# Building a minibinder against the cysteine-rich, lysine-rich tail of LRRC59

The target is leucine-rich repeat-containing protein 59 (LRRC59) from Protostomia, and the site in question lies towards the end of the chain shown. Its chemical problem is a mixed surface: greasy side chains and cysteines sit among many lysines and arginines. A binder has to bury the greasy part without leaving its own charges badly placed against all that positive charge. The binder here is an 85-residue helical minibinder.

Nothing was tested at the bench: the structures are computed, and each effect was called from how a structure prediction model rated the interface.

Target sequence: MAKNSLRDRVDGNELDLSLSNLSVVPVKEIAALKKANHLDLSCNQLKALNDIFSTSLTHLVKIDLSKNQLTSLPHNFGSLKNLQHLDVLGNQLTTLPVSFCQLIKLKWLDLKDNPIEEPLKTVAGNCLNDAECKKCAQKVRKCKCFMLSGV

Starting binder sequence: NEEDLTEEEKKEERLFDNFEEKIKEIAPILMRHLSQKDVFALFLKALDAEELEEQDFAFAKLKALAEEKEREWEKENGISPGSRR

Folding the sequences together gives this model.
């Protein structure tokens, strides 16, 4: 995808790639647009993200990945050190990478409508409103810290 | 570093750091006697704590449980406390 075509989709700090029939994220082109720190990838056909997503897009503060077909997030997802808000509603995630414990700025997480397995399912709660999504972010980080600390 | 974090975020990071420290101390002991699922269930109160004092209270109870499980195991295996190598 050409860099110029993505610039037309930028409005202030937001890059809107929703409803764009994407099966692959155009990471290089997005990384060139450092001022767009809010990324909307909702309602696409993404099945996976590669490790370059996490290492190249460290400027992102808010990511919407809702209503895709993701079965996992990259093992290095915690490299997104500025990430504060993550929406993954309506994917096929069964768990999250242990690197989530590194997301020290994460304050909002929506895991609703994913086949999350225990013990993360109990920790994440129902994510029915803003308060629950804020608690989800806090609790998921601690849960992944526990998993990382396991012998 | 800290100039990137609000007061609420700093508080949460202190809770996270304390949680990580205490888990590394206590969880391995409990996992010698209990399944990972059962150990995780025991840590839920500490995971939900909103203040360090509340979290430390929950961990004090878990540490006491870990010590009791170690004493029970030592008694069942004919080992006196402190003789382990």
């Amino acid at each position: 995808m050409a860099k110029n075509s993505l610039r037309d989709r930028v409005d202030g700090n937001e890059l809107d790639l929703s409803l764009s029939n994407l099966s692959v994220v155009p990471v290089k082109e997005i990384a060139a647009l450092k001022k767009a720190n809010h990324l909307d990838l909702s309602c696409n056909q993404l099945k996976a993200l590669n490790d370059i997503f996490s290492t190249s897009l460290t400027h992102l503060v808010k990511i919407d990945l809702s209503k895709n077909q993701l079965t996992s997030l990259p093992h290095n997802f915690g490299s997104l050190k500025n990430l504060q808000h993550l929406d993954v509603l309506g994917n096929q995630l069964t768990t999250l990478p242990v690197s989530f414990c590194q997301l020290i700025k994460l304050k909002w997480l929506d895991l609703k409508d994913n086949p999350i397995e225990e013990p993360l399912k109990t920790v994440a709660g129902n994510c029915l409103n803003d308060a629950e999504c804020k608690k989800c972010a806090q609790k998921v980080r601690k849960c992944k810290c526990f998993m990382l600390s396991g012998v | 570093n800290e100039e990137d974090l609000t007061e609420e975020e700093k508080k949460e990071e202190r809770l996270f750091d304390n949680f990580e420290e205490k888990i590394k101390e206590i969880a391995p002991i409990l996992m010698r006697h209990l399944s990972q699922k059962d150990v995780f269930a025991l840590f839920l109160k500490a995971l939900d704590a909103e203040e360090l004092e509340e979290q430390d209270f929950a961990f004090a109870k878990l540490k006491a449980l870990a010590e009791e499980k170690e004493r029970e195991w030592e008694k069942e295996n004919g080992i006196s406390p402190g003789s382990r190598r």

In the starting model, binder helices 1 and 2 did the work. Binder Phe16, Phe19, Ile23, Val39, Phe40, Phe43 and Leu47 covered the target's greasy patch and the carbon chains of its basic residues. Binder Glu9, Glu13, Asp48 and Glu50 formed salt bridges with target Lys107, Arg141, Lys139 and Lys135. Each candidate below was compared with the baseline, meaning the best design up to that point.

## The greasy face and its charged rim

Scoring R14E/F40M, on binder helices 1 and 2, suggested poorer predicted binding to the target. In the baseline, Arg14 made no steady contact, while Phe40 packed against target Pro119, Val123, Cys143 and Phe146. The model gave no dependable placement for the new side chains. Losing an aromatic ring from a greasy pocket is a plausible cause, but the two substitutions were never separated. The baseline stayed as it was.

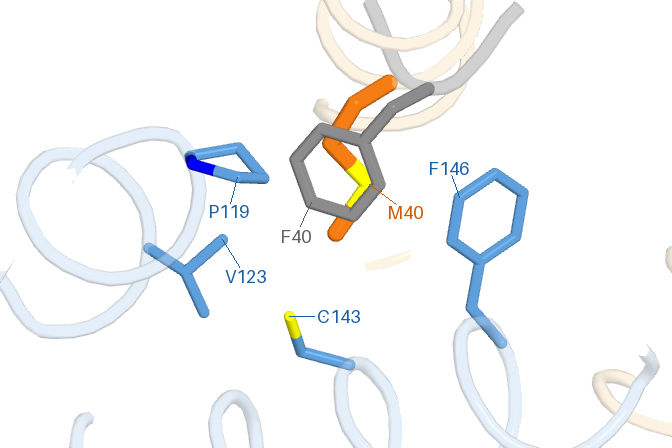
Close-up of F40M, with the old side chain in gray, the new one in orange and target residues Pro119, Val123, Cys143 and Phe146 in blue. Throughout, dashed lines are the polar contacts of just the one model drawn; a bond that most other predictions lack is treated as absent in the text.

Basically, F16Y/I23G, both on binder helix 1, pushed predicted binding downward. Phe16 had covered target Arg141, Lys142 and Cys145, and Ile23 had rested on target Phe146. Neither replacement could be placed with confidence. Tyrosine adds a polar hydroxyl and glycine has no side chain to bury, so either might have hurt. This candidate was dropped.

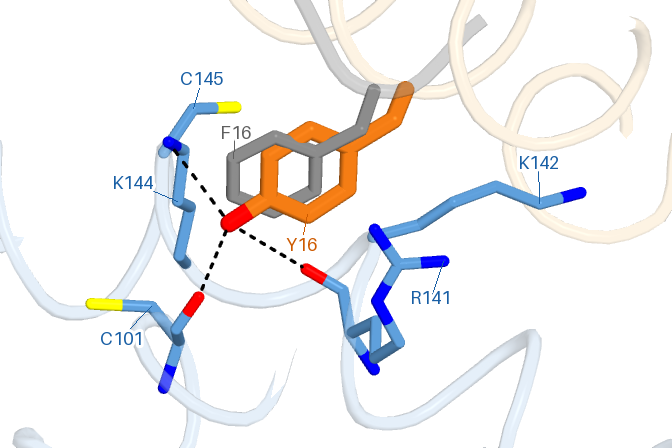
Close-up of F16Y, with target residues Arg141, Lys142 and Cys145 among those drawn.

Predicted binding to the target after E9A/E50P: reduced, tentatively. Glu9, on helix 1, had paired with target Lys107, and Glu50, in the loop after helix 2, with target Lys135. Alanine and proline carry no charge, so neither salt bridge could form, which probably explains at least part of the drop. The share owed to each is unknown, and the baseline was kept.

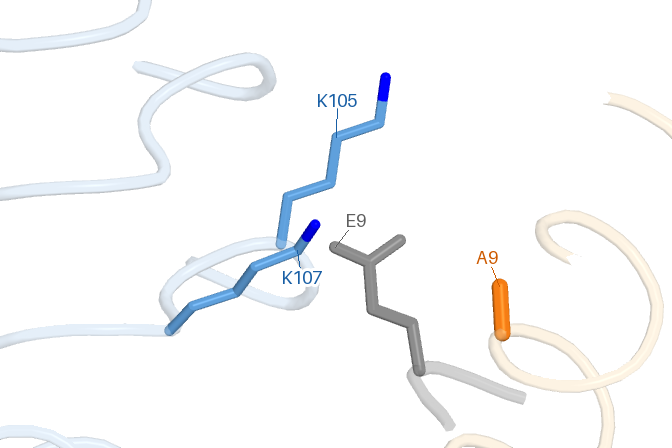
Close-up of E9A, with target residues Lys105 and Lys107 drawn.

Variant Q36L/D38E, at the turn into helix 2: predicted affinity parity. Gln36 had only grazed target Phe146 and Met147, whereas Leu36 was modeled resting firmly on Phe146. Residue 38 touched nothing steadily as either Asp or Glu. The extra greasy contact brought no visible gain, and the contacts don't say why. The baseline did not change.

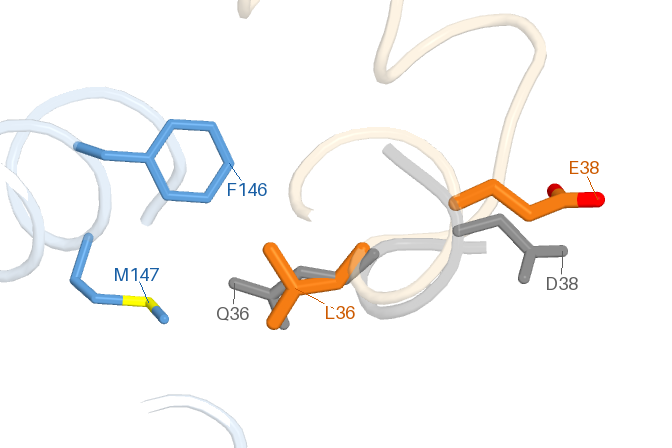
Close-up of Q36L and D38E, with target residues Phe146 and Met147 drawn.

The modeled complex suggested that L15R/F16W, neighbors on helix 1, loosened predicted binding relative to the baseline. Leu15 had made only marginal contact with target Lys142, and Phe16 had its usual cover over Arg141, Lys142 and Cys145. The new pose was too uncertain to read. Arginine brings positive charge towards a lysine and tryptophan is bulkier than phenylalanine, so both are suspects. Neither substitution was carried forward.

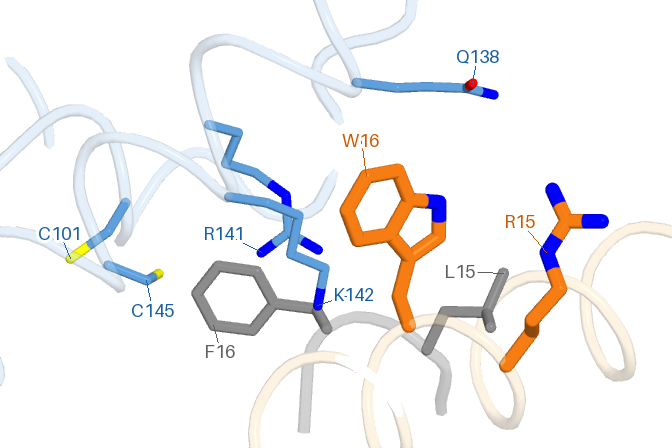
Close-up of F16W and L15R, with target residues Arg141, Lys142 and Cys145 among those drawn.

In the F19W/F40V variant, recognition of the target was predicted to be poorer than in the baseline. Phe19, on helix 1, had lain against target Lys142, and Phe40, on helix 2, had filled its spot by Pro119, Val123, Cys143 and Phe146. No trustworthy contacts emerged for the replacements. Valine is much smaller than phenylalanine and may have left space unfilled, though the tryptophan could also have contributed. The baseline held.

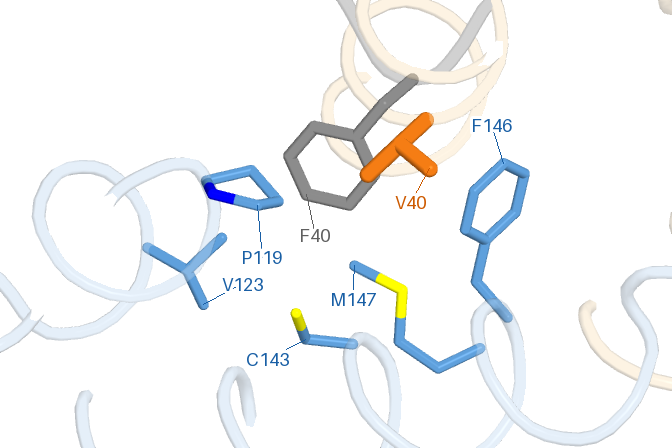
Close-up of F40V, the variant laid onto the earlier design's pose, with target residues Pro119, Val123, Cys143, Phe146 and Met147 drawn.

## Away from the main contacts

Scoring L34F, near the end of helix 1, suggested essentially unchanged predicted binding. Residue 34 had no steady target contact before or after. Elsewhere, binder Met31 and Gln36 now reached target Val151, with the Gln36 side chain hydrogen bonding to that residue's backbone. Those additions did not show up as a gain, and the baseline stayed.

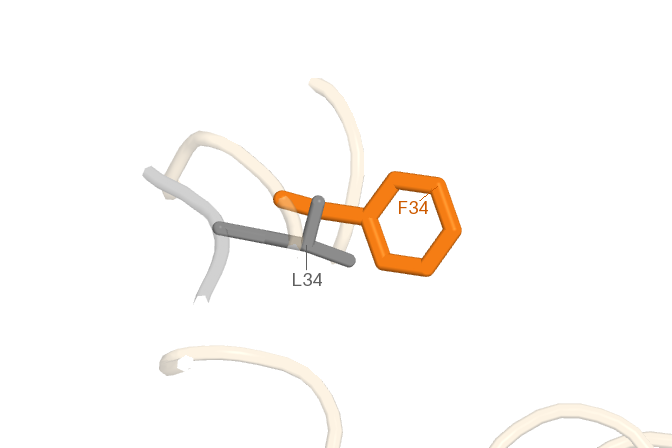
Close-up of L34F, with no target residue close enough to be drawn.

Basically, E25Q on helix 1 pushed predicted binding nowhere. It removed a negative charge, but position 25 made no steady contact with the target either way. That fits a residue facing away from the partner. The substitution was not kept.

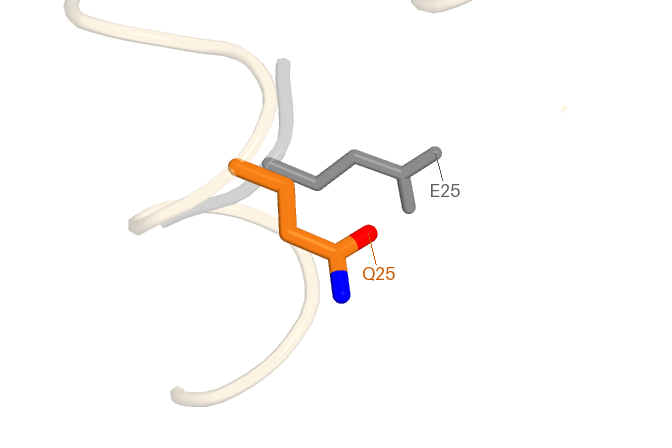
Close-up of E25Q, with no target residue close enough to be drawn.

Predicted binding to the target after E12D/K61Q: improved, tentatively. On helix 1, Asp12 packed against target Gln138 just as Glu12 had. On helix 3, residue 61 had no steady contact as Lys or as Gln. The listed contacts therefore don't explain the gain, nor can it be assigned to one substitution. Both were carried forward, and this became the new baseline.

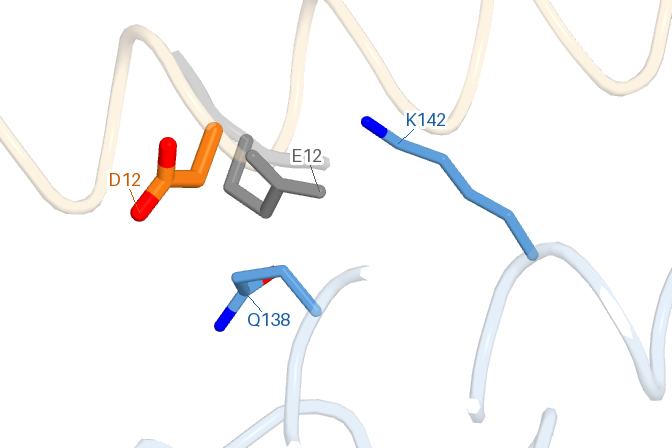
Close-up of E12D, with target residues Gln138 and Lys142 drawn.

## Phe16, Phe40 and the turn

Variant F16V/P28V, both on helix 1: large predicted affinity loss. Phe16 still covered target Arg141, Lys142 and Cys145 in the new baseline, while Pro28 touched nothing steadily. The variant's contacts were not reliable. Valine has no ring and far less bulk than phenylalanine, a likely part of the problem, though P28V was never tried alone. The baseline stood.

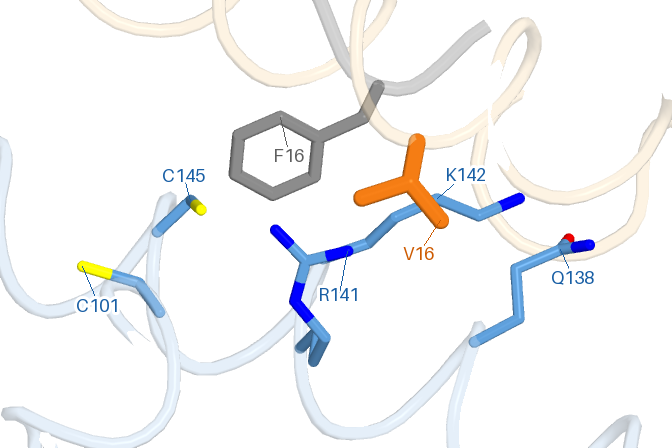
Close-up of F16V, with target residues Arg141, Lys142 and Cys145 among those drawn.

The modeled complex suggested that Q36L, now by itself, loosened predicted binding by a wide margin versus the baseline. As before, Leu36 settled on target Phe146, where Gln36 had made only slight contact with Phe146 and Met147. So the greasy contact formed and the prediction still fell sharply. The contacts offer no explanation, and glutamine was retained.

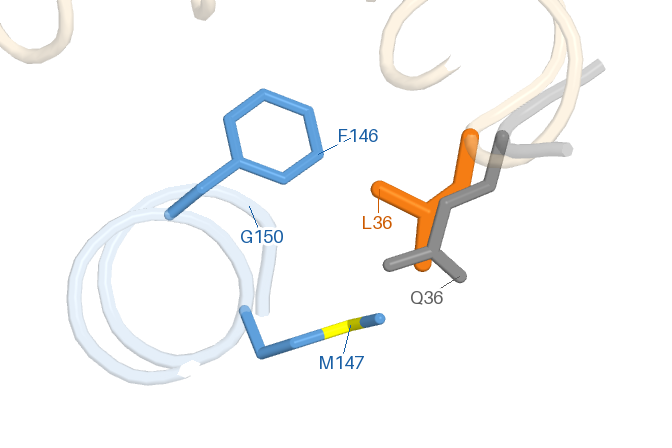
Close-up of Q36L, with target residues Phe146, Met147 and Gly150 drawn.

In the L34F variant, recognition of the target was predicted to be poorer than in the baseline. This was the same substitution that had been neutral on the starting design. Residue 34 again lacked a steady partner on the target as either Leu or Phe, so nothing in the contacts accounts for the decline. Leu34 stayed.

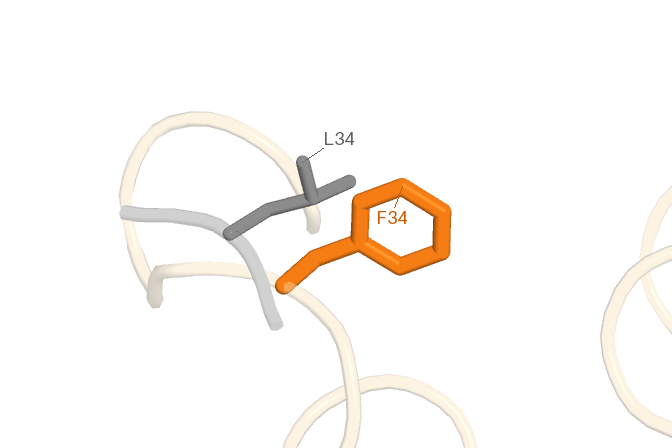
Close-up of L34F in the newer baseline, with no target residue close enough to be drawn.

Scoring L15P/F40I suggested much poorer predicted binding to the target. Leu15 had made little contact with target Lys142. Phe40 had covered Pro119, Val123, Cys143, Phe146 and Met147, and the replacements had no reliable pose. Proline tends to disrupt the middle of a helix, and isoleucine lacks an aromatic ring; the result can't be divided between them. Neither was adopted.

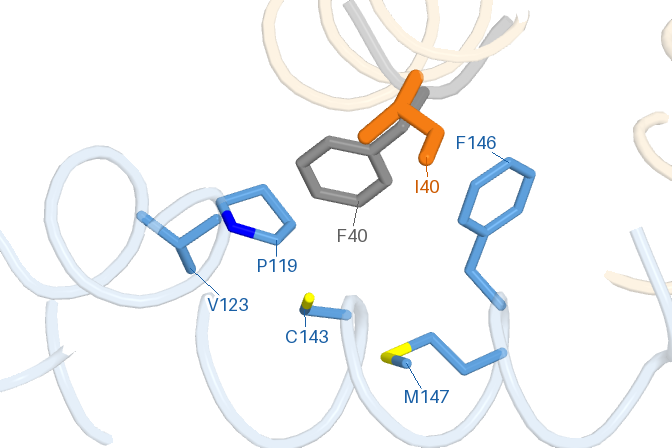
Close-up of F40I, with target residues Pro119, Val123, Cys143, Phe146 and Met147 drawn.

Basically, R84T pushed predicted binding nowhere. This residue sits in the loose tail, next to last in the binder, and had no steady target contact as Arg or Thr. Giving up a positive charge there made no clear difference, consistent with a position outside the interface. The baseline was unchanged.

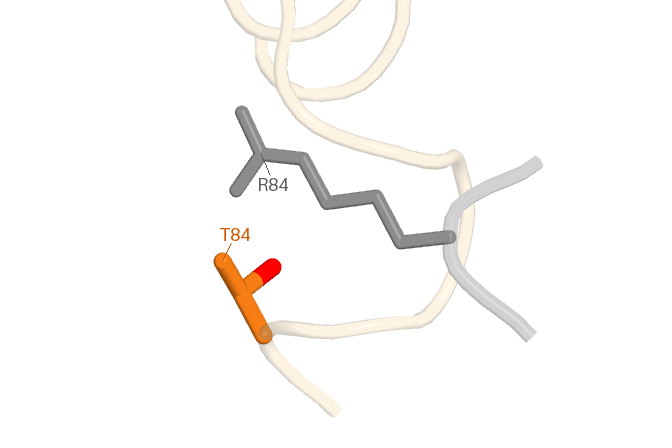
Close-up of R84T, the old binder laid onto the new pose, with no target residue close enough to be drawn.

Predicted binding to the target after F16L/E20F: strongly reduced, if tentatively. Phe16 had its contacts with Arg141, Lys142 and Cys145, and Glu20, one helical turn along, had packed on target Cys145. Neither new side chain was placed convincingly. Leucine is greasy but not aromatic, and E20F removed a negative charge near a basic surface; either could matter. The design was set aside.

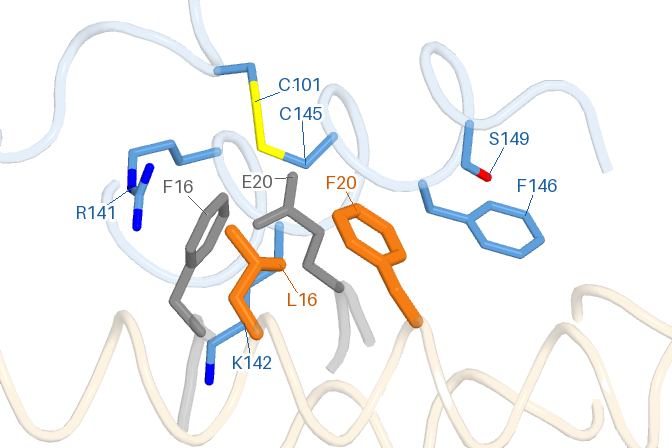
Close-up of F16L and E20F, with target residues Arg141, Lys142, Cys145 and Phe146 among those drawn.

Variant E9D/L47H, on helices 1 and 2: large predicted affinity loss. Glu9 had bridged to target Lys107. Leu47 had packed against Val123, Lys139, Lys142 and Cys143, with its backbone hydrogen bonding to Lys142. The model could not settle the new contacts. Aspartate is shorter than glutamate, and histidine is more polar than leucine, so both are plausible contributors. The baseline survived.

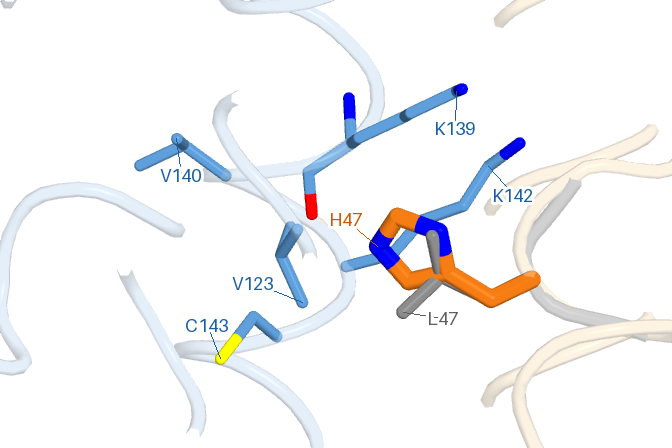
Close-up of L47H, the variant laid onto the earlier design's pose, with target residues Val123, Lys139, Lys142 and Cys143 among those drawn.

The modeled complex suggested that F16Y, this time alone, greatly loosened predicted binding versus the baseline. Phe16's cover over target Arg141, Lys142 and Cys145 was replaced by an uncertain pose. With no second substitution to blame, the added hydroxyl is the likely culprit, since tyrosine otherwise keeps the aromatic ring. Phe16 remained.

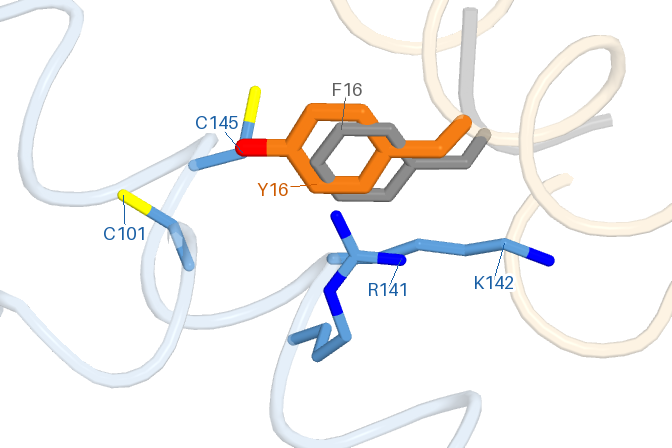
Close-up of F16Y on its own, with target residues Cys101, Arg141, Lys142 and Cys145 drawn.

## The helix 1 to helix 2 junction

In the L34F/K37P variant, recognition of the target was predicted to be far better than in the baseline. Phe34 now packed against target Pro119, Phe146 and Met147, where Leu34 had reached nothing steadily. Residue 37, at the start of helix 2, had no steady contact as Lys or Pro. Binder Ala27 and Leu30 also gained contact with Phe146, and Ala27 with Ser149. In exchange, the Glu13 to Arg141 salt bridge, Val39's contact with Phe146 and Phe40's with Cys143 were lost. Greater greasy burial probably helped. L34F alone had not done this, but K37P was never tested alone, so the credit belongs to the pair. Both were kept, giving a new baseline.

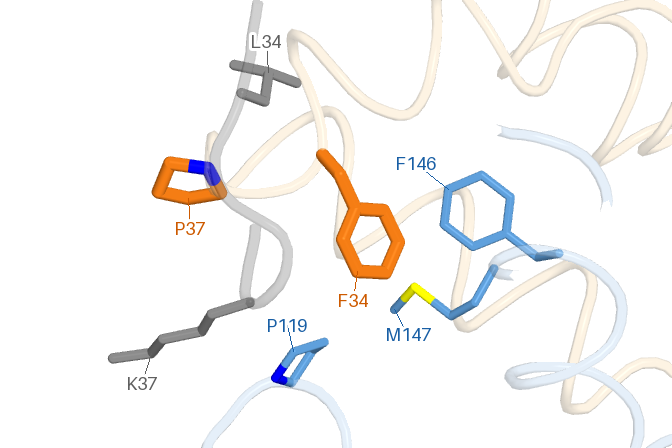
Close-up of L34F and K37P, the old binder laid onto the new pose, with target residues Pro119, Phe146 and Met147 drawn.

Scoring A46V, on helix 2, suggested better predicted binding to the target. Residue 46 touched nothing steadily as Ala or Val. Around it, binder Phe19 gained contact with target Phe146 and Leu44 with target Val123, while Leu47's backbone hydrogen bond to Lys142 disappeared. The bulkier valine may have acted indirectly, by shifting its neighbors. It was carried forward.

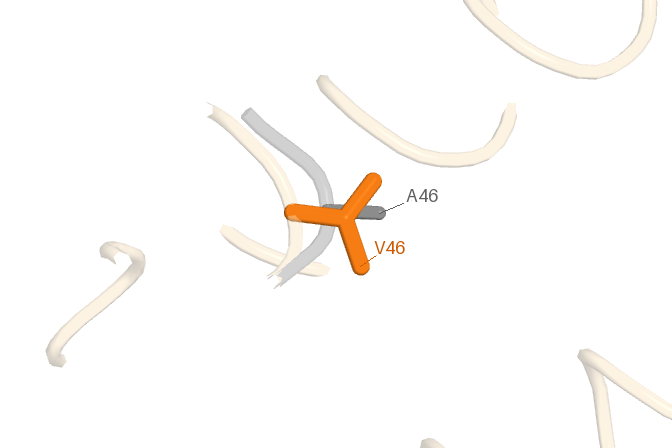
Close-up of A46V, with no target residue close enough to be drawn.

That last candidate was the best design overall, combining E12D, L34F, K37P, A46V and K61Q, and it was predicted to bind far better than the starting design.

Final binder sequence: NEEDLTEEEKKDERLFDNFEEKIKEIAPILMRHFSQPDVFALFLKVLDAEELEEQDFAFAQLKALAEEKEREWEKENGISPGSRR

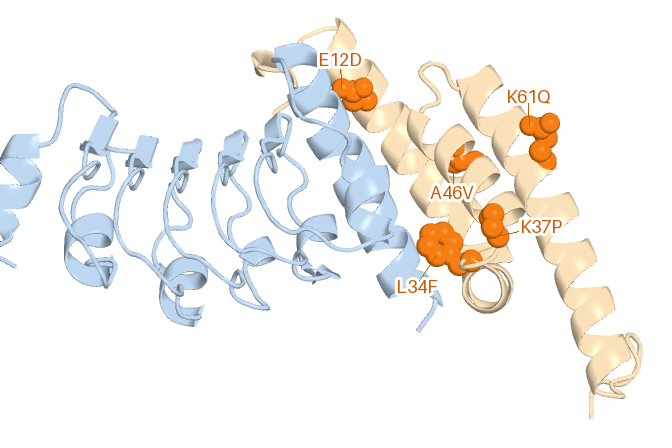
The whole final complex, with the target in pale blue, the binder in pale orange and the side chains that differ from the start as orange spheres.

## What this target wants from a binder

The predictions favor a broad greasy face from helices 1 and 2, centered on target Phe146. In the final model, binder Phe19, Ile23, Ala27, Leu30, Met31, Phe34 and Phe43 all met that residue, while Phe40, Leu44 and Leu47 covered the neighboring Val123.

Position 16 gave the clearest lesson: keep phenylalanine. Tyr, Trp, Val and Leu all fared worse there, and Tyr did so even alone. Phe40 also looks worth keeping, since Met, Val and Ile all came with losses, though always alongside another substitution. Leucine at 47 is favored more cautiously, for the same reason.

Around the rim, acidic side chains suit the target's lysines: Glu9 with Lys107, Asp48 with Lys139 and Glu50 with Lys135. Removing or shortening those at 9 and 50 came with losses, but never in isolation. Asp48 was not tested.

Phe34 is favored together with Pro37, not by itself. Val46 helped alone despite touching nothing, so supporting positions deserve attention too. What to avoid is adding polarity at 16, or assuming that any new greasy contact pays: Leu36 reached Phe146 and was never predicted to help.